# Changing an antibody Fv against a DUF1330 protein

The target is a DUF1330 domain-containing protein from *Reichenbachiella* sp.

Target sequence (residues written without a prefix): MEKVILVVLATINPLEKEAANHYMTQANEMFKSVGAKPLYKYPLEKQFIGKLNIQMTAAIEFPNQKSFDAVFESEAYQQLIPDREKGFSFLNAYISKPAAK

Starting Fv (heavy chain H: and light chain L:, each numbered sequentially): VH: EVQLVQSGAEVKKPGASVKVSCKASGYTDIYLHTHWVRQAPGQGLEWMGRIKSHSGETNYAQKFQGRVTMTRDTSISTAYMELSRLRSDDTAVYYCARANLDYWGQGTLVTVSS VL: QSVLTQPPSVSEAPRQRVTISCSGSSSNIEGYNIHWYQQLPGKAPKLLIYYNNNRRAGVSDRFSGSKSGTSASLAISGLQSEDEADYYCAAYDSSLSAIVFGGGTKLTVL

Structure prediction before any mutation:
Amino acid sequence: MEKVILVVLATINPLEKEAANHYMTQANEMFKSVGAKPLYKYPLEKQFIGKLNIQMTAAIEFPNQKSFDAVFESEAYQQLIPDREKGFSFLNAYISKPAAK
Amino acid sequence: EVQLVQSGAEVKKPGASVKVSCKASGYTDIYLHTHWVRQAPGQGLEWMGRIKSHSGETNYAQKFQGRVTMTRDTSISTAYMELSRLRSDDTAVYYCARANLDYWGQGTLVTVSS
Amino acid sequence: QSVLTQPPSVSEAPRQRVTISCSGSSSNIEGYNIHWYQQLPGKAPKLLIYYNNNRRAGVSDRFSGSKSGTSASLAISGLQSEDEADYYCAAYDSSLSAIVFGGGTKLTVL
Repeated sequence: MEKVILVVLATINPLEKEAANHYMTQANEMFKSVGAKPLYKYPLEKQFIGKLNIQMTAAIEFPNQKSFDAVFESEAYQQLIPDREKGFSFLNAYISKPAAK
Repeated sequence: EVQLVQSGAEVKKPGASVKVSCKASGYTDIYLHTHWVRQAPGQGLEWMGRIKSHSGETNYAQKFQGRVTMTRDTSISTAYMELSRLRSDDTAVYYCARANLDYWGQGTLVTVSS
Repeated sequence: QSVLTQPPSVSEAPRQRVTISCSGSSSNIEGYNIHWYQQLPGKAPKLLIYYNNNRRAGVSDRFSGSKSGTSASLAISGLQSEDEADYYCAAYDSSLSAIVFGGGTKLTVL
């Protein structure tokens, strides 16, 4: 089964840190429950090149597409969407796959 | 901006069917559920069911089992609700809503009269 | 009859506080999150409170939610005329495998 990589670029809304933290905590528990593993999470300290103001990046590896779908199609995830919208002033997420070896 | 835009008002006779559409825009997340909720004149909100946009899996309220069919066309980001064997007490405004009911369409008035 | 029970109406004077109750059971409120919706006359419902006590972005801090056991409450402080609306609670119910709404509460600001 081919693994699926979720790549996230985000900026937390500083006025809504509690919502952002709740979303991240609950989403990470759902990721863990399907065997997904964090690959990295970094704050972005200083913009070096470009115009997009992003303050953090992360990647999560899912065992397969079915586990990815199970999380993001779940009733539990649907309930977190208001926290995601409130807690992040910017959030883009991308579905990718592991680099070939 | 997130928008759910529904098809226009309809007038039907008892025994007929109606199919209401709900076109989503302003977001790219294809994993969101679409719910259907109706409201008879002067009455409260009544959940009819939901469809998972990605899988197409449906869950209908028991009251509507056998009369309601929910479908979607992911290529045009549109969900549909069809209600058959209409009767006068099906006169209501029909709403679609996404996810855990965080955004709602404008409503579609369906009038069933003889 | 609604699975979730709300008073049909409540009223209170401007600038005062009102509480709207929602009573359920172990198959819904006790085990699952509750949400609150505001419906202004002639408009679609709008999510106010999600996940028991979280305000949606843009909702005034005059609105608050709480849950205890099989009951939940929506409180509105500093009442204003624009708060006049119908208010609905909603939750998943495991015995019905469905979302259930309360019967709605009409708020009047006198």

Every structure and outcome here comes from comparing computed models of the interface, and none is measured.

## H:Y31→W and H:N100→D

H:Y31 in CDR-H1 lies against F68, D69, F72 and E73, hydrogen-bonds to Q65 and D69, and bonds to Q78 through its backbone. H:N100 in CDR-H3 rests on Q79. Is replacing them with tryptophan and aspartate beneficial, detrimental or neutral?

Highly detrimental, by prediction. No reliable bound arrangement emerges. The larger ring may not fit, or the acidic surface may repel aspartate.

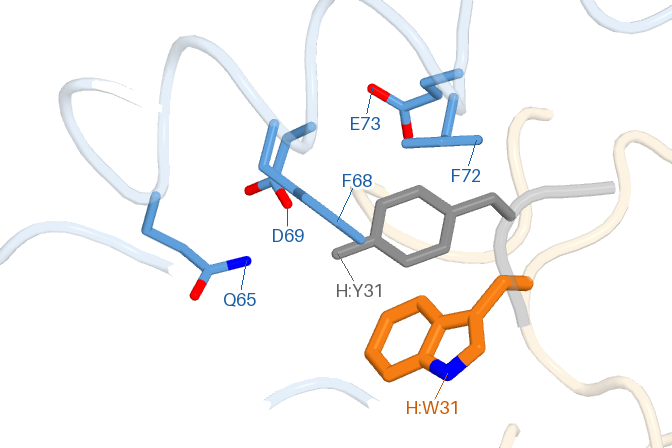
H:Y31→W overlaid on the earlier pose, with the old side chain gray, the new one orange, and target Q65, F68, D69, F72 and E73 blue. Dashes in these pictures mark polar contacts in a single prediction; the discussion ignores those that don't recur across predictions.

## H:S55→K, H:A99→H and H:D102→H

H:S55 in CDR-H2 hydrogen-bonds to E73 through both side chain and backbone. In CDR-H3, H:A99 grazes Q78 and I81, and H:D102 sits near the similarly charged E85. What do these changes do to binding?

They weaken predicted binding. The lysine forms a salt bridge with E73 and both histidines meet E85, but serine's hydrogen bonds disappear, as does the H:R98 salt bridge to E85. Such losses may outweigh the gains.

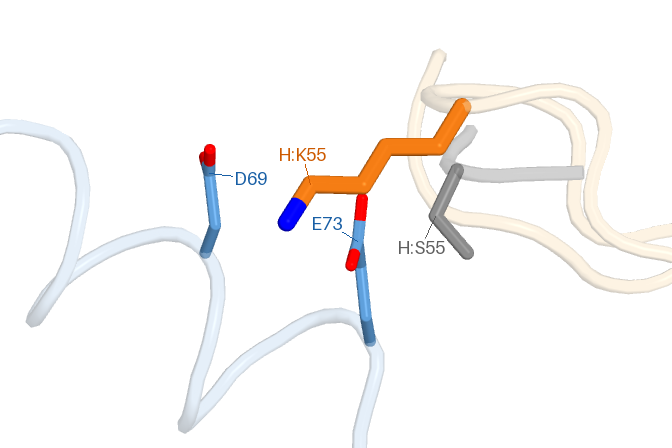
H:S55→K beside target D69 and E73.

## H:D29→S, H:Y31→F and H:Y103→T

H:D29 in CDR-H1 forms a salt bridge with R84, H:Y31 bonds to Q65 and D69, and H:Y103 in CDR-H3 brushes E85. How does this variant bind compared with the best design so far?

Far more weakly, the prediction says, with no dependable placement on the target. Removing aspartate's charge and the H:Y31 hydroxyl could each contribute.

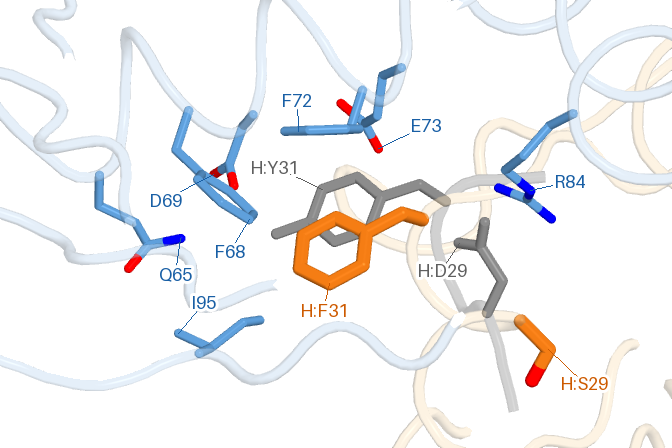
H:Y31→F and H:D29→S with target residues including Q65, D69 and R84.

## H:S55→R

H:S55 holds E73 with its hydroxyl and backbone. Does arginine here, on its own, strengthen or weaken the complex?

It weakens the modelled complex. Arginine keeps the backbone bond and adds a salt bridge to E73. A long, flexible charged side chain is apparently a poor exchange for a short, well-placed hydroxyl.

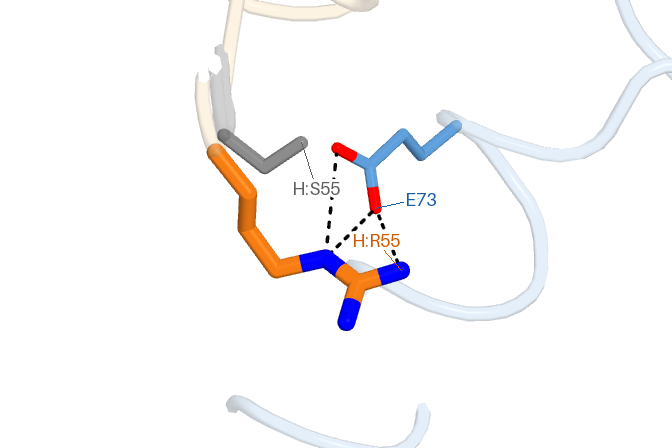
H:S55→R beside target E73.

## H:L32→A, H:N100→A and L:S97→D

H:L32 in CDR-H1 only skims Q78 and I81, H:N100 rests on Q79, and L:S97 in CDR-L3 has no lasting target contact. Is this variant predicted to strengthen or weaken binding?

It is predicted to strengthen it, and all three changes carry forward. H:A100 meets P82 and neighboring H:A99 settles against I81, although H:R98 loses its salt bridge to E85. H:A32 just reaches Q78, and L:D97 stays out of contact. Smaller side chains may let CDR-H3 sit closer to the nonpolar I81 and P82, but no single change can take the credit.

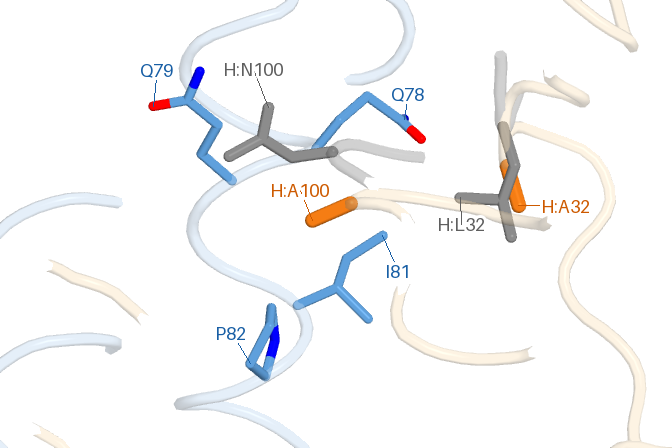
H:N100→A and H:L32→A with target Q78, Q79, I81 and P82.

## H:K52→H

H:K52 in CDR-H2 lies along E73. Would you keep a variant with histidine here or drop it?

Drop it; predicted binding suffers greatly, and no convincing complex forms. Histidine is shorter and mostly uncharged, so lysine's reach or positive charge probably matters beside this glutamate.

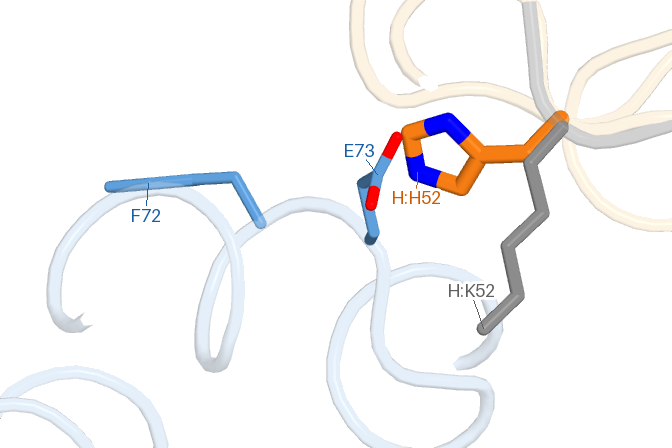
H:K52→H overlaid on the earlier pose, with target F72 and E73.

## H:Y31→L and H:H54→R

H:Y31 combines ring packing with bonds to Q65 and D69, while H:H54 in CDR-H2 leans on E73. Are leucine and arginine here beneficial, detrimental or neutral?

Strongly detrimental in the prediction. Leucine still touches F68 and F72 but loses Q65, D69 and E73, and H:A99 leaves I81. Arginine picks up Q65 and forms a salt bridge with D69, which suggests that reaching those partners from elsewhere does not replace the tyrosine.

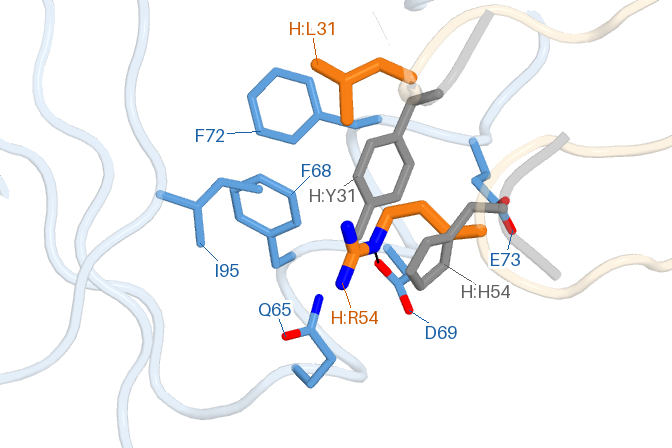
H:Y31→L and H:H54→R with target residues including Q65, F68, D69 and F72.

## H:A100→S and L:Y50→I

H:A100 touches P82. The framework residue L:Y50 covers P82 and D83 and hydrogen-bonds to D83. What do serine and isoleucine do to binding?

They are expected to weaken it. Both still meet P82, but isoleucine loses D83. That missing hydrogen bond is a plausible cause, though a polar serine against proline may also carry a cost.

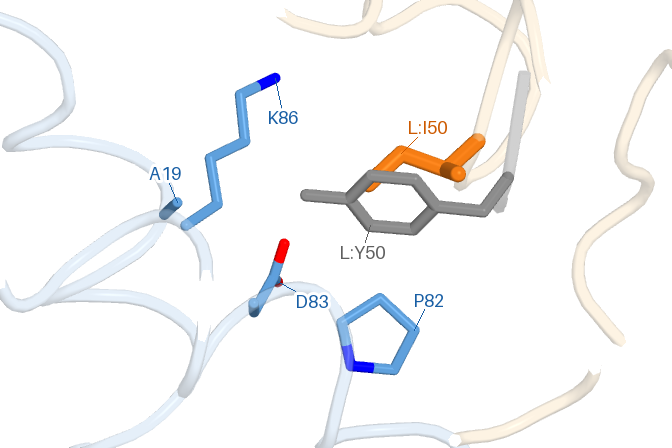
L:Y50→I with target A19, P82, D83 and K86.

## H:S55→R in the updated design

H:S55 still bonds to E73 through side chain and backbone. How does the arginine variant bind now, compared with the best design so far?

It is again predicted to bind more weakly. The same salt bridge replaces the hydroxyl's bond, suggesting that the preference for serine is local and survives the changes in other loops.

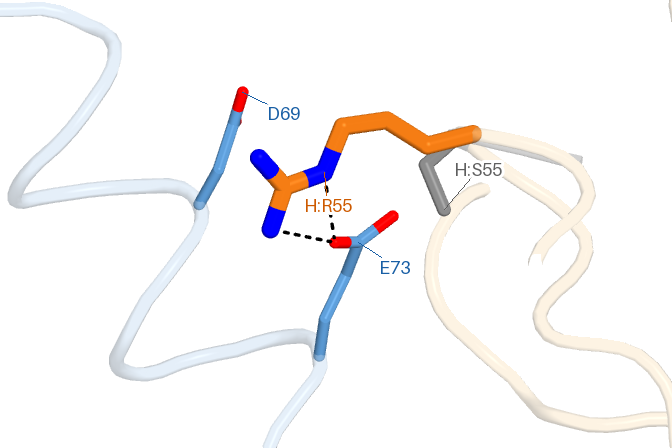
H:S55→R with target D69 and E73.

## H:Y103→H

In the best design so far, H:Y103 presses against E85 and hydrogen-bonds to it. Does histidine strengthen or weaken the complex?

It strengthens the modelled complex and carries forward. Histidine keeps the hydrogen bond and gains no contact, so the contacts do not explain the improvement. The smaller polar ring may simply fit more easily beside E85.

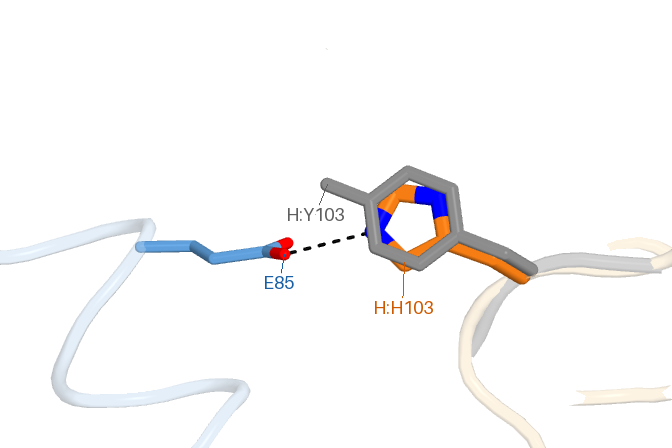
H:Y103→H beside target E85.

## H:D29→G, L:H35→Y and L:R55→K

H:D29 pairs with R84, L:H35 in CDR-L1 grazes Q79, and L:R55 in CDR-L2 bonds to K86 through its backbone. Is this variant predicted to strengthen or weaken binding?

It is predicted to weaken it sharply. Both light-chain positions keep their contacts, whereas glycine loses R84 and H:A99 slips off I81. The lost salt bridge is the likeliest cause, though it is not tested alone.

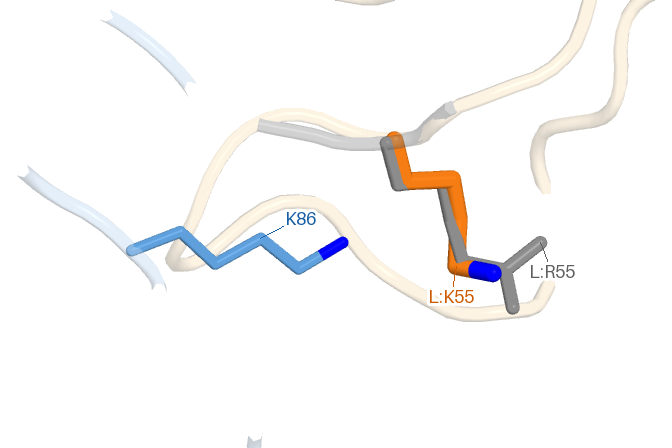
L:R55→K beside target K86.

## H:A99→G, H:A100→G and H:D102→E

H:A99 touches I81, H:A100 now meets both Q79 and P82, and H:D102 rests on P82 near E85. Would you keep this variant or drop it?

Either way; predicted binding hardly shifts, so the best design so far stands. H:G99 loosens its hold on I81, but H:G100 gains a backbone-to-backbone bond with Q78, and H:E102 reaches I81 while remaining near E85. The gains and losses seem to cancel.

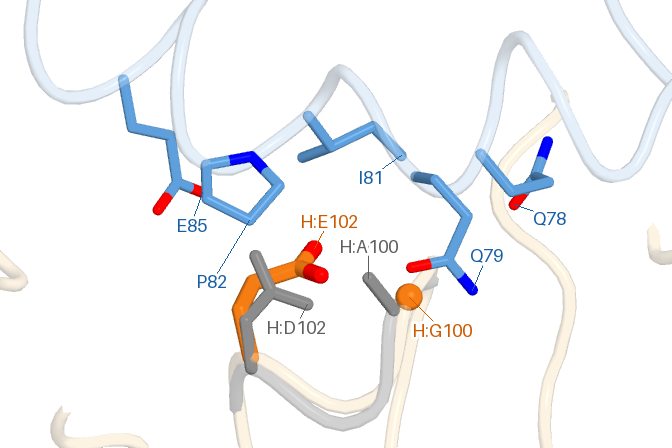
H:D102→E and H:A100→G with target Q78, Q79, I81, P82 and E85.

## L:Y51→S and L:N54→R

In CDR-L2, L:Y51 lies against target H22 and Q79 and bonds to the Q79 backbone, while L:N54 makes no consistent contact. Is this pair of changes beneficial, detrimental or neutral?

Beneficial, by prediction, and both carry forward. Arginine forms salt bridges with E18 and D83 and takes over the contact with target H22. Serine scarcely reaches Q79, which now bonds to L:N33. The new charge pairing probably helps, perhaps using room that tyrosine vacates.

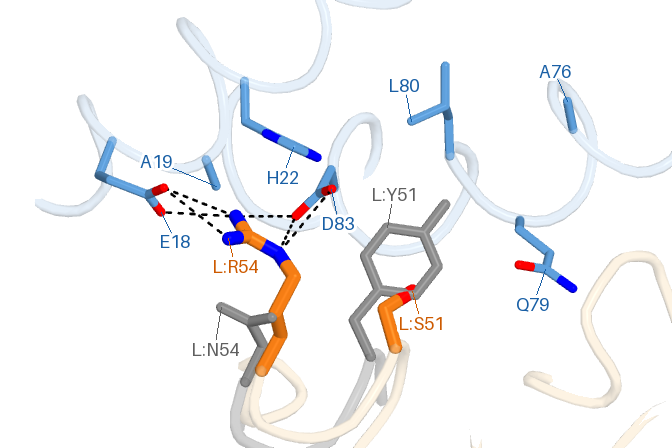
L:Y51→S and L:N54→R with target residues including E18, H22, Q79 and D83.

## H:H33→R, H:A100→Y and L:R54→Y

H:H33 in CDR-H1 bonds to Q78 and the E73 backbone, H:A100 touches P82, and L:R54 bridges E18 and D83. What do these changes do to binding?

They weaken predicted binding greatly. Both new heavy-chain residues reach E75, and H:Y100 also spreads over Q78, Q79 and P82. However, the L:R54 salt bridges vanish, and H:K52 and H:S55 let go of E73. The added bulk may displace CDR-H2, compounding the loss of charge pairing.

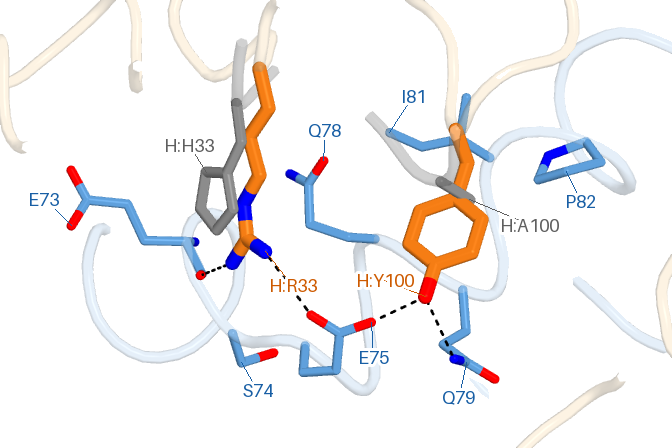
H:A100→Y and H:H33→R with target residues including E73, E75, Q78 and Q79.

## H:Y31→A

The H:Y31 side chain spans Q65, F68, D69, F72 and E73. How does an alanine variant bind compared with the best design so far?

Much more weakly, as modelled. This position retains only its backbone bond to Q78, and H:D29 and H:E57 end up near the like charges of E85 and E73. Because the change stands alone, it shows how heavily the predicted interface depends on this side chain.

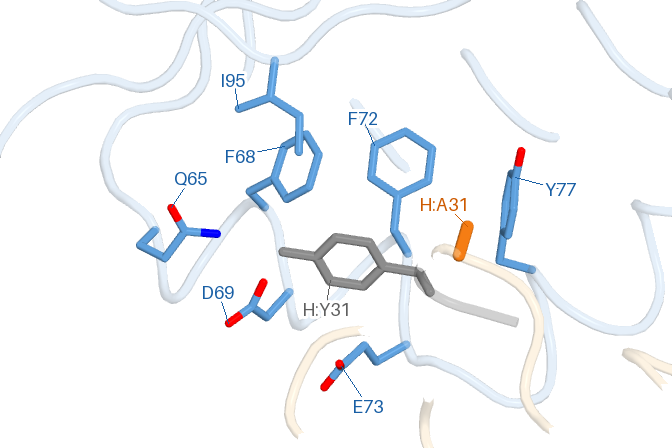
H:Y31→A with target residues including Q65, F68, D69, F72 and E73.

## H:D29→K and H:A100→N

H:D29 pairs with R84, and H:A100 sits against P82. Do lysine and asparagine strengthen or weaken the complex?

They weaken the computed complex severely. Lysine finds a salt bridge with E85 but puts a positive charge beside R84. Asparagine meets Q79 instead of P82, and H:D102 also leaves P82. Charge repulsion and poorer packing probably both contribute.

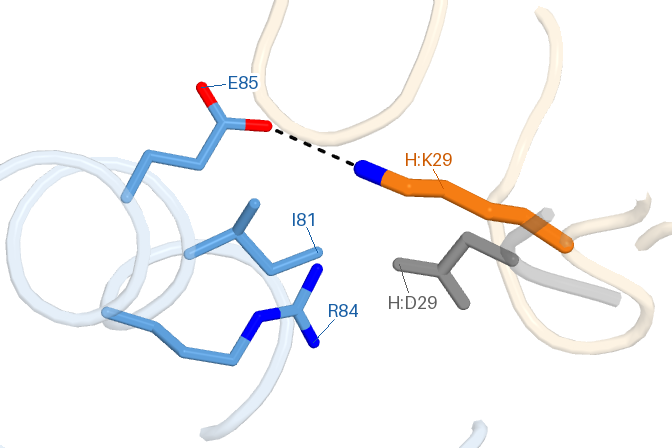
H:D29→K with target I81, R84 and E85.

## The resulting design and what the target wants

The best design overall carries H:L32→A, H:N100→A, H:Y103→H, L:Y51→S, L:N54→R and L:S97→D. It is predicted to bind far better than the starting Fv, with a confidently modelled interface.

Its sequence: VH: EVQLVQSGAEVKKPGASVKVSCKASGYTDIYAHTHWVRQAPGQGLEWMGRIKSHSGETNYAQKFQGRVTMTRDTSISTAYMELSRLRSDDTAVYYCARAALDHWGQGTLVTVSS VL: QSVLTQPPSVSEAPRQRVTISCSGSSSNIEGYNIHWYQQLPGKAPKLLIYSNNRRRAGVSDRFSGSKSGTSASLAISGLQSEDEADYYCAAYDSSLDAIVFGGGTKLTVL

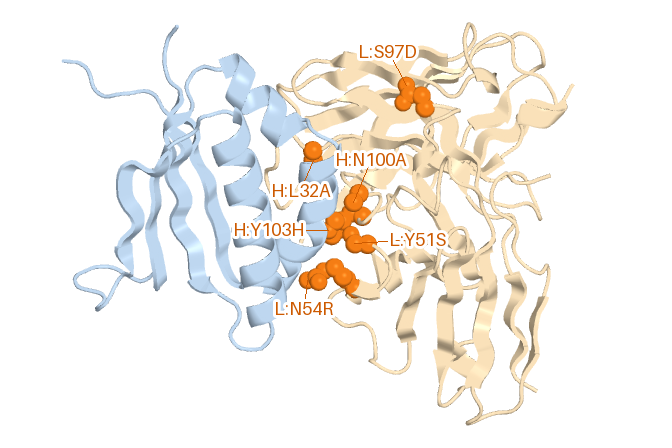
The whole final complex, with the target pale blue, the binder pale orange and side chains that differ from the start as orange spheres.

On this largely helical, acidic surface, the predictions favor tyrosine at H:31, with a ring for F68 and F72 and a hydroxyl for Q65 and D69. Around E73, they favor lysine at H:52 and a small hydrogen-bonding serine at H:55. Beside E85, they prefer histidine to tyrosine at H:103.

Less certainly, since these changes come in groups, they favor aspartate at H:29 for R84, tyrosine at L:50 for P82 and D83, and arginine at L:54 for E18 and D83, accompanied by serine at L:51. Small residues at H:99 and H:100 appear to suit I81 and P82.

The predictions argue against replacing H:Y31, removing or reversing the charge at H:29, and adding bulk at H:33 and H:100 together. They also discourage adding positive charge merely because the target is acidic: at H:55, a new salt bridge fares worse than the hydrogen bond it replaces.